Student: The target is a YdhG-like domain-containing protein, with this sequence: MKTDFVEIFQTIRAGLQPYTANGFTALVNSETNYELWSERKVSFEGRKEAPMYFTSVKILKGYVGFYLMSLYIEPELKAMLHPDLLKLLKGKSCFNIKRMDDTLMAQIDEALAVTFTFYKQKGWV

The starting nanobody is: QLQLVESGGGLVQAGGSMRLSCAASRNIEFDYVGWHRQAPGKQRELVAKIYGEATRYADSVKGRFTISRDNTKNTVYLQMNSLKVEDTAVYYCAAGIKASSYDYWGQGTQVTVSS

Computed backbone of the complex, before any changes:
Amino acid sequence: MKTDFVEIFQTIRAGLQPYTANGFTALVNSETNYELWSERKVSFEGRKEAPMYFTSVKILKGYVGFYLMSLYIEPELKAMLHPDLLKLLKGKSCFNIKRMDDTLMAQIDEALAVTFTFYKQKGWV
Amino acid sequence: QLQLVESGGGLVQAGGSMRLSCAASRNIEFDYVGWHRQAPGKQRELVAKIYGEATRYADSVKGRFTISRDNTKNTVYLQMNSLKVEDTAVYYCAAGIKASSYDYWGQGTQVTVSS
Repeated sequence: MKTDFVEIFQTIRAGLQPYTANGFTALVNSETNYELWSERKVSFEGRKEAPMYFTSVKILKGYVGFYLMSLYIEPELKAMLHPDLLKLLKGKSCFNIKRMDDTLMAQIDEALAVTFTFYKQKGWV
Repeated sequence: QLQLVESGGGLVQAGGSMRLSCAASRNIEFDYVGWHRQAPGKQRELVAKIYGEATRYADSVKGRFTISRDNTKNTVYLQMNSLKVEDTAVYYCAAGIKASSYDYWGQGTQVTVSS
């Protein structure tokens, strides 16, 4: 059980890092913030083509924020996510993480796989 | 359009194992695919679902059933272990392009678990 926010951040970041071999680039990569964006430029909602935000992890006041852009874009994806992970969801796309164990990290890994499949389905990677 | 054909059902003793197959008429890598079952006198219920590599299971089958996919054969499987009499049902394969709805259904395959 991890409760130190730096350890929680590093654990989640380690889960995100392999996606840089799968069509994503870490456009933000600091000690407190790690963001993955598509390498492809995507025309989303009629906008000019730009890299497409995928996911991030950030140290915030009182918790570690884990963000999945896919849940904002397609709320129905929540049906594929573990209910215990969904209990941590605040708003549309941010999970507030205050404690970390192997079970929660596995649920996060599963959620990443779901949202990666969604980005592949959309042709965004 | 998508056609789904289930196979692999039959009679099995309690405690036994059985593998169901759902053959699709096209690649279903990016479809949401689910196994559902309907026991006599009961409503149809989701048993397991798969999307890409992600899987979800009903509480009643966790640890006993495994859903999997072989994209080279356009086939989704349901491996059922430690079968119970209460697993007796018609099992249906279903697929859709959205996570919470299924637009295409197979005709079903009967699984009968005897004591």

Tutor: Every structure and binding effect we discuss is inferred by computation, not measured.

Student: Numbering each chain sequentially, the first mutant is F30Y+G52S. How does it fare?

Tutor: The binder's Phe30, in CDR1, rests against target Thr117, Lys120 and Gln121, while Gly52 in CDR2 only grazes Thr117. The mutant ranks higher and becomes the current lead. Tyr30 keeps the same partners. Ser52 fits against target Val114 and Thr117, hydrogen-bonding to Thr117 and the Ala113 backbone. Nearby contacts shift too: binder Glu29 gains a salt bridge to target Lys120, and binder Lys49 loses its bond to the target's Ala79 backbone. Serine's new bonds may explain the gain, but neither edit is isolated.

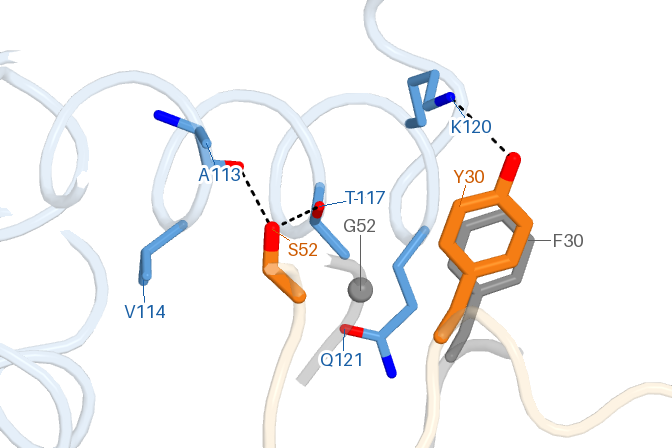
F30Y+G52S, with old side chains in gray, new ones in orange, and target Ala113, Val114, Thr117, Lys120 and Gln121 in blue. Throughout, dashed lines are the polar contacts of just the one model drawn; the text follows the consensus of the predictions, so the two can differ.

Student: What about K49V+Y51I, both in CDR2?

Tutor: Binder Lys49 touches target Met80, and Tyr51 lies across the target's Leu77, Met80, Val114 and Thr117. Predicted binding is greatly reduced. No reliable binding arrangement emerges, so the new contacts are unknown. Shorter, branched side chains may fail to cover this largely hydrophobic patch, though either edit could be responsible.

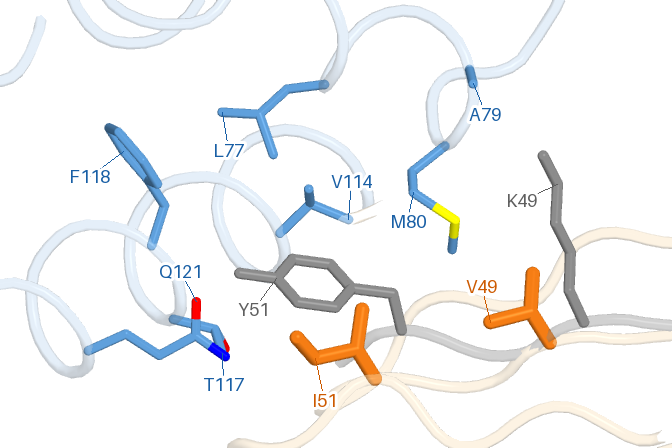
K49V+Y51I, shown with target residues including Leu77, Met80, Val114 and Thr117.

Student: Y30D replaces the binder ring lying against target Thr117, Lys120 and Gln121. What happens?

Tutor: It ranks far lower, and the nanobody cannot be placed with confidence. Aspartate could in principle pair with Lys120, but it is short and costly to remove from water. This site probably favors the broad surface of a ring.

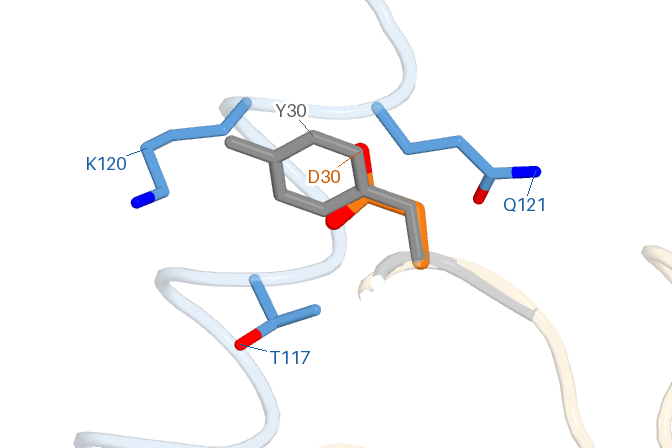
Y30D overlaid on the current lead's pose, beside target Thr117, Lys120 and Gln121.

Student: And R56Q, in CDR2?

Tutor: Binder Arg56 forms a salt bridge with target Glu110, and it lies against Met80 and Leu81 while hydrogen-bonding to their backbones. Predicted binding is reduced. Gln56 still touches Met80 and bonds to the target's Ala79 backbone, but the Glu110 bridge disappears, as does the one between binder Glu29 and target Lys120. A neutral amide seems to replace only part of what arginine provides.

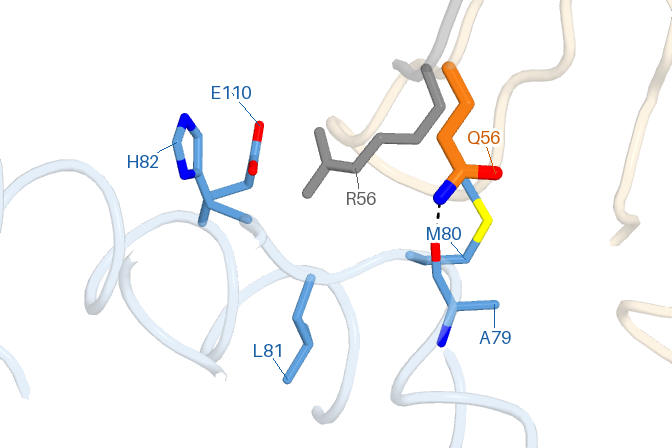
R56Q with target Ala79, Met80, Leu81, His82 and Glu110.

Student: What does A54L do in the same loop?

Tutor: The binder's Ala54 sits against target Met80 and Glu110. With leucine, the design ranks much lower. There is no dependable pose to inspect, but a space that suits a methyl group may be too tight for leucine.

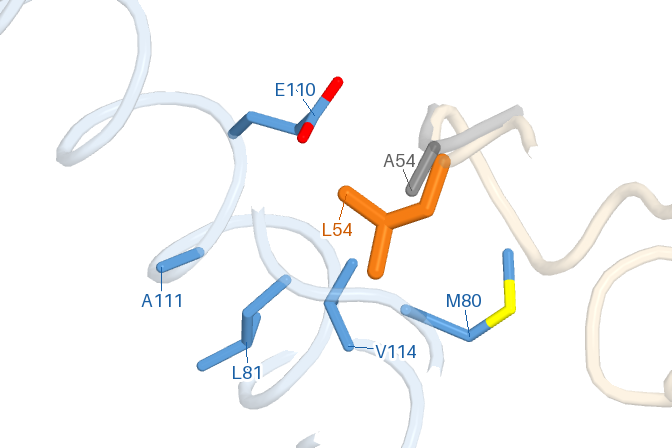
A54L overlaid on the current lead's pose, near target Met80, Leu81, Glu110, Ala111 and Val114.

Student: Y32R+I97L changes CDR1 and CDR3 together. How does it compare?

Tutor: Binder Tyr32 contacts target Met80, and Ile97 just brushes target Gln121. The pair sharply reduces predicted binding. Arg32 only skims target Leu77 and Gln121, Leu97 remains marginal at Gln121, and binder Arg56 stops resting on Met80. Putting a charge in place of a ring beside methionine is a plausible cause, although Leu97 could contribute.

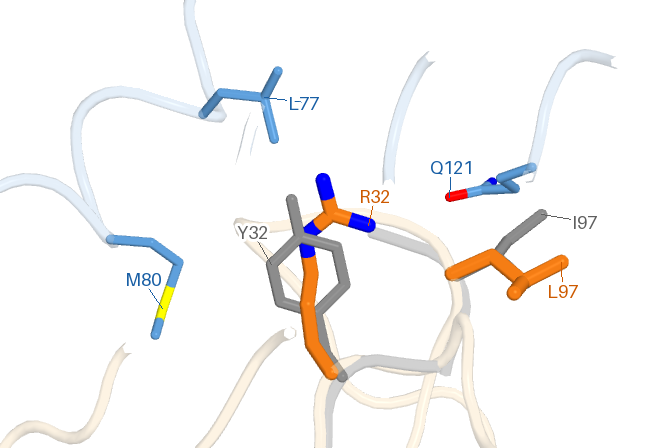
Y32R+I97L with target Leu77, Met80 and Gln121.

Student: What about K98Y, where the binder's CDR3 lysine makes only faint contact with target Glu76?

Tutor: That mutant ranks lower. Tyr98 finds no consistent partner, and binder Glu29 loses its salt bridge to target Lys120. The lysine may offer a loose attraction to the acidic Glu76 that tyrosine cannot.

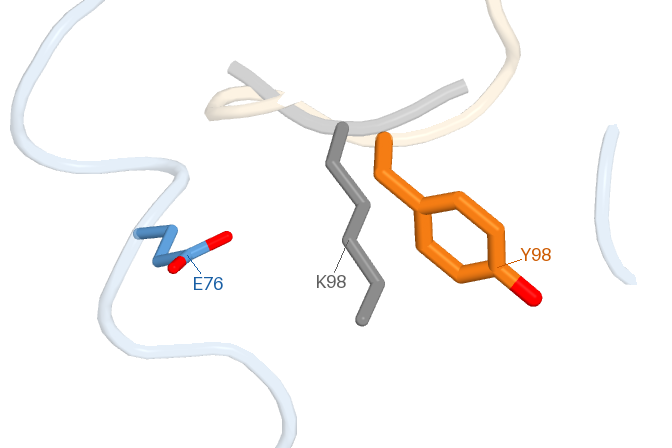
K98Y beside target Glu76.

Student: How does Y51E+R56K turn out?

Tutor: Binder Tyr51 covers target Leu77, Met80, Val114 and Thr117, while Arg56 engages target Met80, Leu81 and Glu110. Predicted binding is strongly reduced, and the modelled complex is too uncertain to interpret. Glutamate would bring charge onto a mostly nonpolar surface. Lysine stays positive but lacks arginine's spread of hydrogen-bond donors. Either or both could matter.

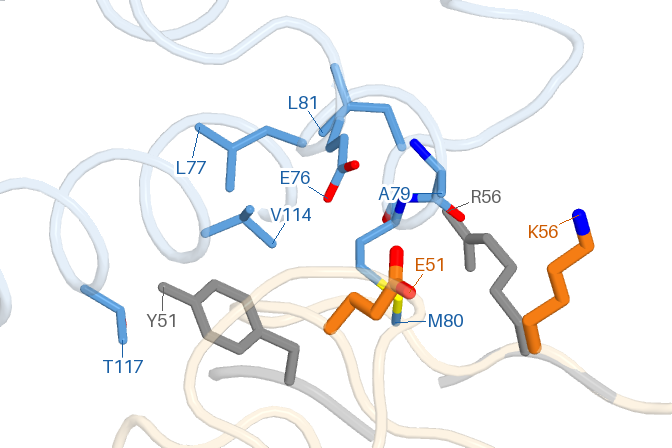
Y51E+R56K overlaid on the current lead's pose, with target residues including Leu77, Met80, Leu81 and Val114.

Student: And Y32F+A99P?

Tutor: Binder Tyr32 leans on target Met80. Ala99, in CDR3, touches target Glu76 and hydrogen-bonds to it through its own backbone. Predicted binding is improved, so both edits join the current lead. Phe32 reaches target Leu77 as well as Met80, and Pro99 meets target Glu74, Glu76 and Leu77. The backbone bond at binder position 99 is gone, as is Glu29's bridge to target Lys120. Better nonpolar packing around Leu77, perhaps with a stiffer CDR3, may outweigh those losses, but the credit cannot be divided between the edits.

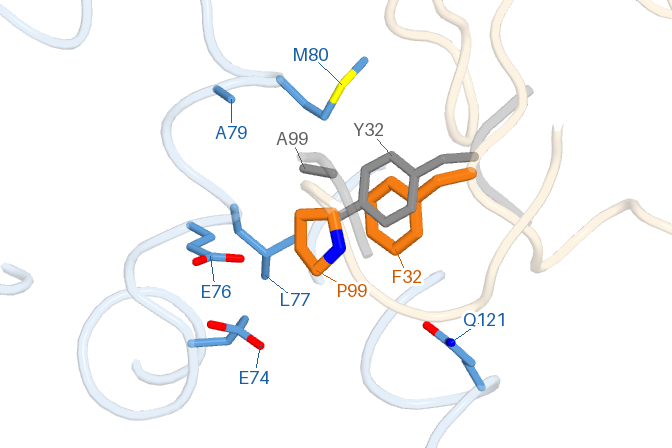
Y32F+A99P with target residues including Glu74, Glu76, Leu77 and Met80.

Student: Binder Ile97 now hydrogen-bonds to target Gln121 through its backbone. What does I97D do?

Tutor: Predicted binding is essentially unchanged, and the current lead keeps isoleucine. Asp97 makes the same bond. A contact made by the main chain probably explains why such a different side chain is tolerated.

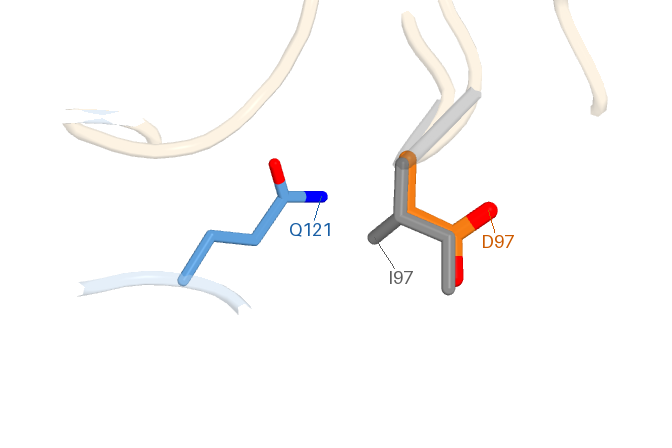
I97D beside target Gln121.

Student: What happens with Y51N+A54L?

Tutor: In the current lead, Tyr51 lies over target Met80, Val114 and Thr117, and hydrogen-bonds to Gln121 and the Phe118 backbone. Binder Ala54 meets target Met80 and Glu110. This mutant ranks far lower, with no trustworthy placement. Asparagine is probably too short to do tyrosine's job, but A54L alone already causes a large drop, so the cost of Y51N is unclear.

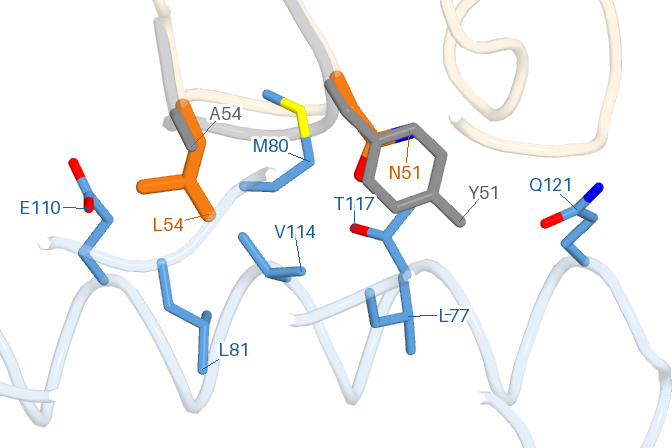
Y51N+A54L overlaid on the current lead's pose, with target residues including Met80, Glu110, Val114 and Gln121.

Student: How about Y30K+R56Y?

Tutor: Binder Tyr30 lies along target Thr117, Lys120 and Gln121, and Arg56 links the target's Met80 and Leu81 backbone with Glu110. The result is a large reduction in predicted binding, without a well-defined pose. Lys30 might be repelled by target Lys120, and Tyr56 cannot form a salt bridge, but this pair doesn't separate the effects.

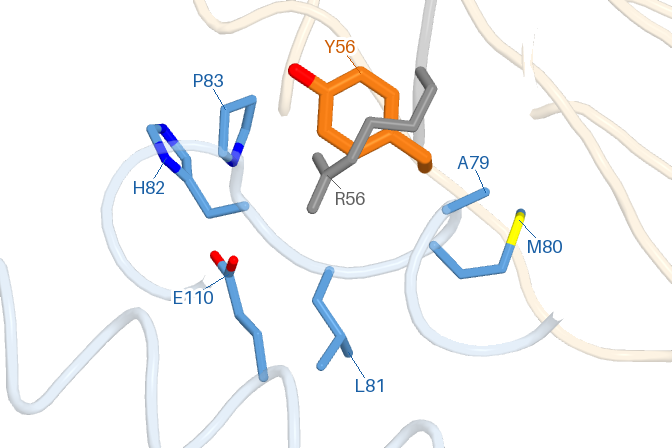
The R56Y edit of this mutant, with target residues including Met80, Leu81, His82 and Glu110.

Student: What does S52M change?

Tutor: Binder Ser52 nestles against target Val114 and Thr117, bonding to Thr117 and the Ala113 backbone. Methionine ranks much lower and leaves the binding geometry unresolved. It has no hydroxyl, and it is probably too long for a position so close to the target helix.

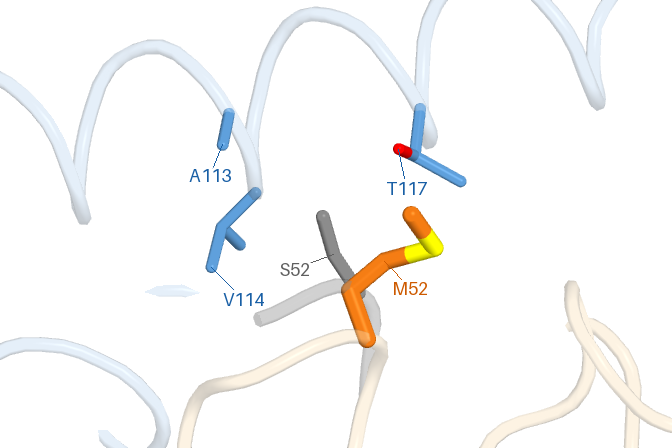
S52M with target Ala113, Val114 and Thr117.

Student: And Y51N+A54P?

Tutor: Again, binder Tyr51 stretches from target Met80 to Gln121, and Ala54 adjoins target Met80 and Glu110. Predicted binding is heavily reduced, and no new contacts can be assigned with confidence. Losing the ring may be enough, or proline may distort CDR2 by restricting its backbone.

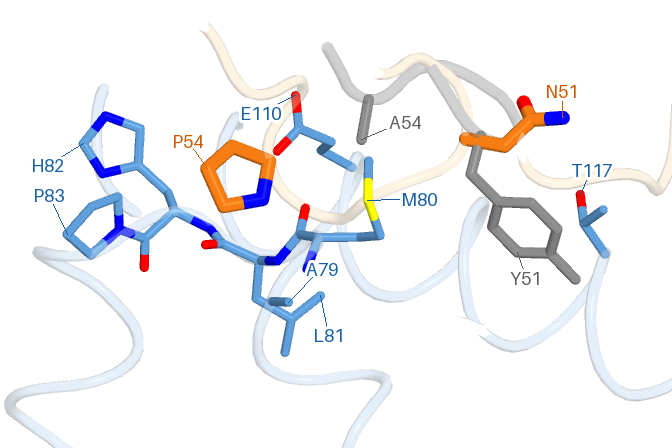
Y51N+A54P overlaid on the current lead's pose, with target residues including Met80, Glu110 and Thr117.

Student: F32I alters the binder residue resting on target Leu77 and Met80. How does it rank?

Tutor: Lower. Ile32 hardly reaches Met80 and loses Leu77. Binder Tyr51 and Ile97 lose their hydrogen bonds to target Gln121, and Pro99 leaves target Glu76, although Tyr51 picks up Leu77 and binder Ser100 settles against Glu76. Hydrophobicity alone seems insufficient here; the ring's reach and flat shape probably matter.

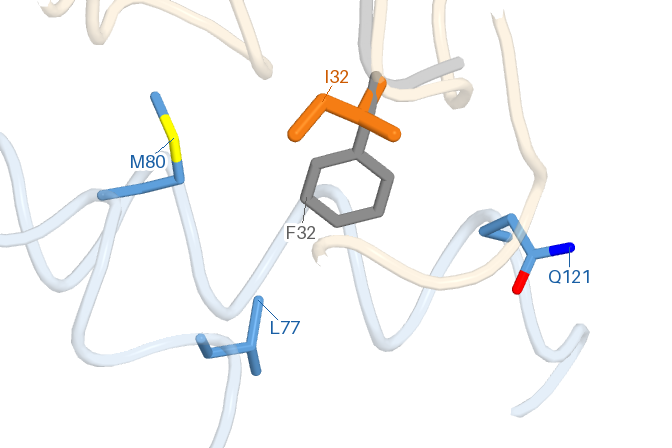
F32I with target Leu77, Met80 and Gln121.

Student: What about T55A, in CDR2?

Tutor: Binder Thr55 has no lasting contact with the target. The mutant ranks higher, and Ala55 is carried into the current lead. It has no lasting contact either. Elsewhere, binder Lys49 now touches target Ala79 and Arg56 touches target His82, while binder Ser100 loses a hydrogen bond to target Glu76. The loop may settle differently, but the contacts don't clearly explain the gain.

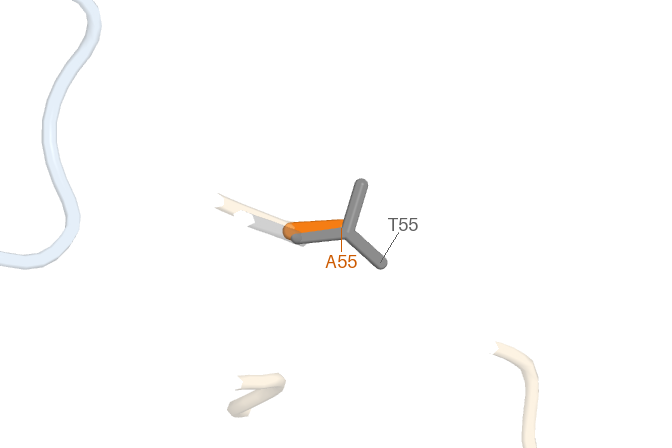
T55A, with no target residue close enough to be drawn.

Student: How does Y51S+P99N compare with that?

Tutor: Binder Tyr51 covers target Met80, Val114 and Thr117 and bonds to Phe118 and Gln121. Binder Pro99 sits against target Glu74, Glu76 and Leu77. Together the edits greatly reduce predicted binding, and no convincing pose remains. Both put small polar residues in place of rings, so lost packing at either site is plausible.

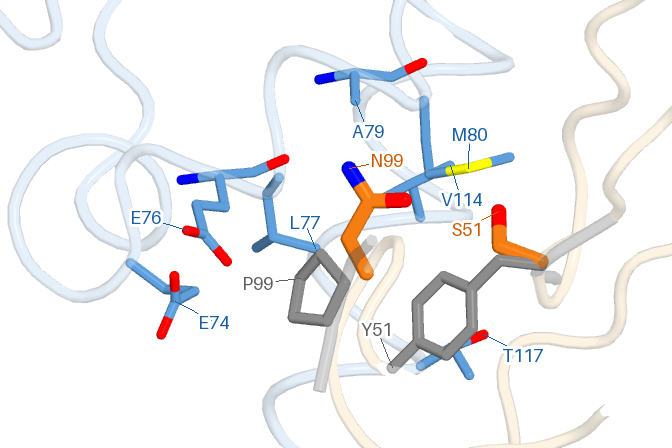
Y51S+P99N overlaid on the current lead's pose, with target residues including Glu74, Glu76, Leu77, Met80 and Val114.

Student: What does R56Y do by itself?

Tutor: Binder Arg56 now lies along target Met80, Leu81 and His82, keeping its backbone bonds and the Glu110 salt bridge. Tyrosine ranks far lower. It holds no stable contact, binder Lys49 leaves target Ala79, and binder Tyr51 loses its bond to target Gln121, though Tyr30's backbone gains one there. The rigid, neutral ring apparently cannot adapt even as far as flexible glutamine does.

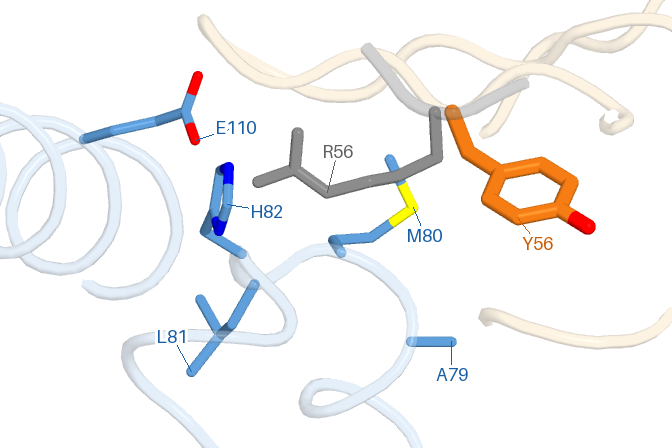
R56Y with target Ala79, Met80, Leu81, His82 and Glu110.

Student: And S52E, at the binder serine that bonds to target Ala113 and Thr117?

Tutor: Predicted binding is much reduced. Glu52 still bonds to Thr117 and touches Ala113, but loses the Ala113 backbone bond and the contact with target Val114. Binder Glu53 and Ala54 also come away from target Ala113 and Met80, respectively. A carboxylate cannot donate a hydrogen bond to a backbone carbonyl, and, as with methionine, the extra length probably crowds the loop.

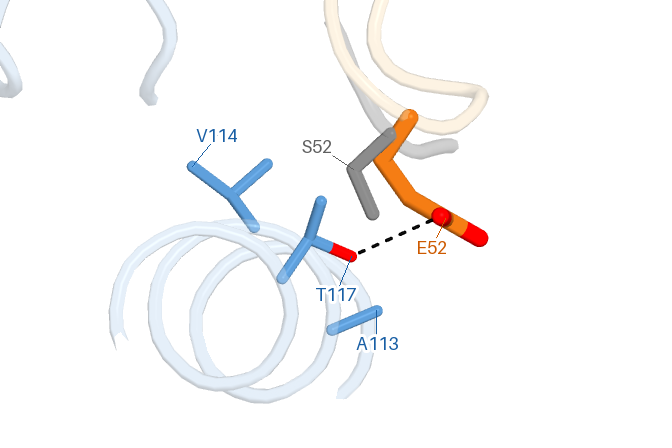
S52E with target Ala113, Val114 and Thr117.

Student: Which design is best overall?

Tutor: The one carrying F30Y+Y32F+G52S+T55A+A99P. It ranks far higher than the start, and its interface is predicted with confidence. Its sequence is: QLQLVESGGGLVQAGGSMRLSCAASRNIEYDFVGWHRQAPGKQRELVAKIYSEAARYADSVKGRFTISRDNTKNTVYLQMNSLKVEDTAVYYCAAGIKPSSYDYWGQGTQVTVSS

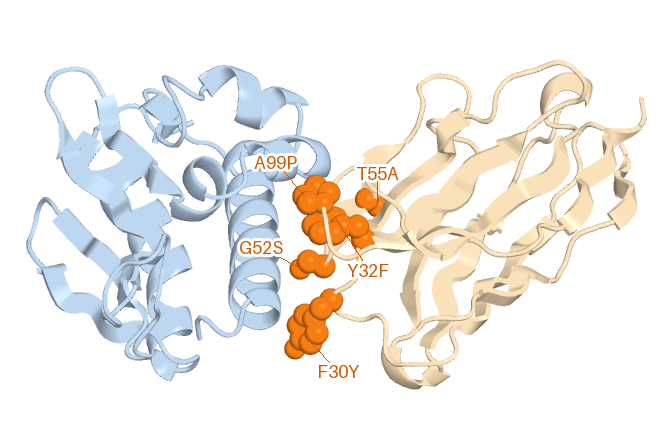
The whole final complex, with the target in pale blue, the binder in pale orange and side chains that differ from the start as orange spheres.

Student: So what does this target want from a binder?

Tutor: The predictions favor rings covering the helical surface around target Leu77, Met80, Val114 and Thr117, with polar contacts at its edges. On the binder, that means an aromatic residue at 30, phenylalanine at 32 and probably tyrosine at 51, although Tyr51 is only ever replaced alongside another edit. Proline at 99, introduced with Phe32, extends the packing toward target Glu74 and Leu77.

Where CDR2 approaches the target closely, they favor small residues: serine at 52 for hydrogen bonding, and alanine at 54. Arginine suits 56, reaching both the target backbone and Glu110. Alanine at 55 and lysine at 98 are preferred for less clear reasons, while 97 contacts through its backbone and tolerates aspartate.

They argue against bulk at 52 or 54, against trading the interface rings for charged or smaller side chains, and against giving up the reach and charge of the binder's Arg56.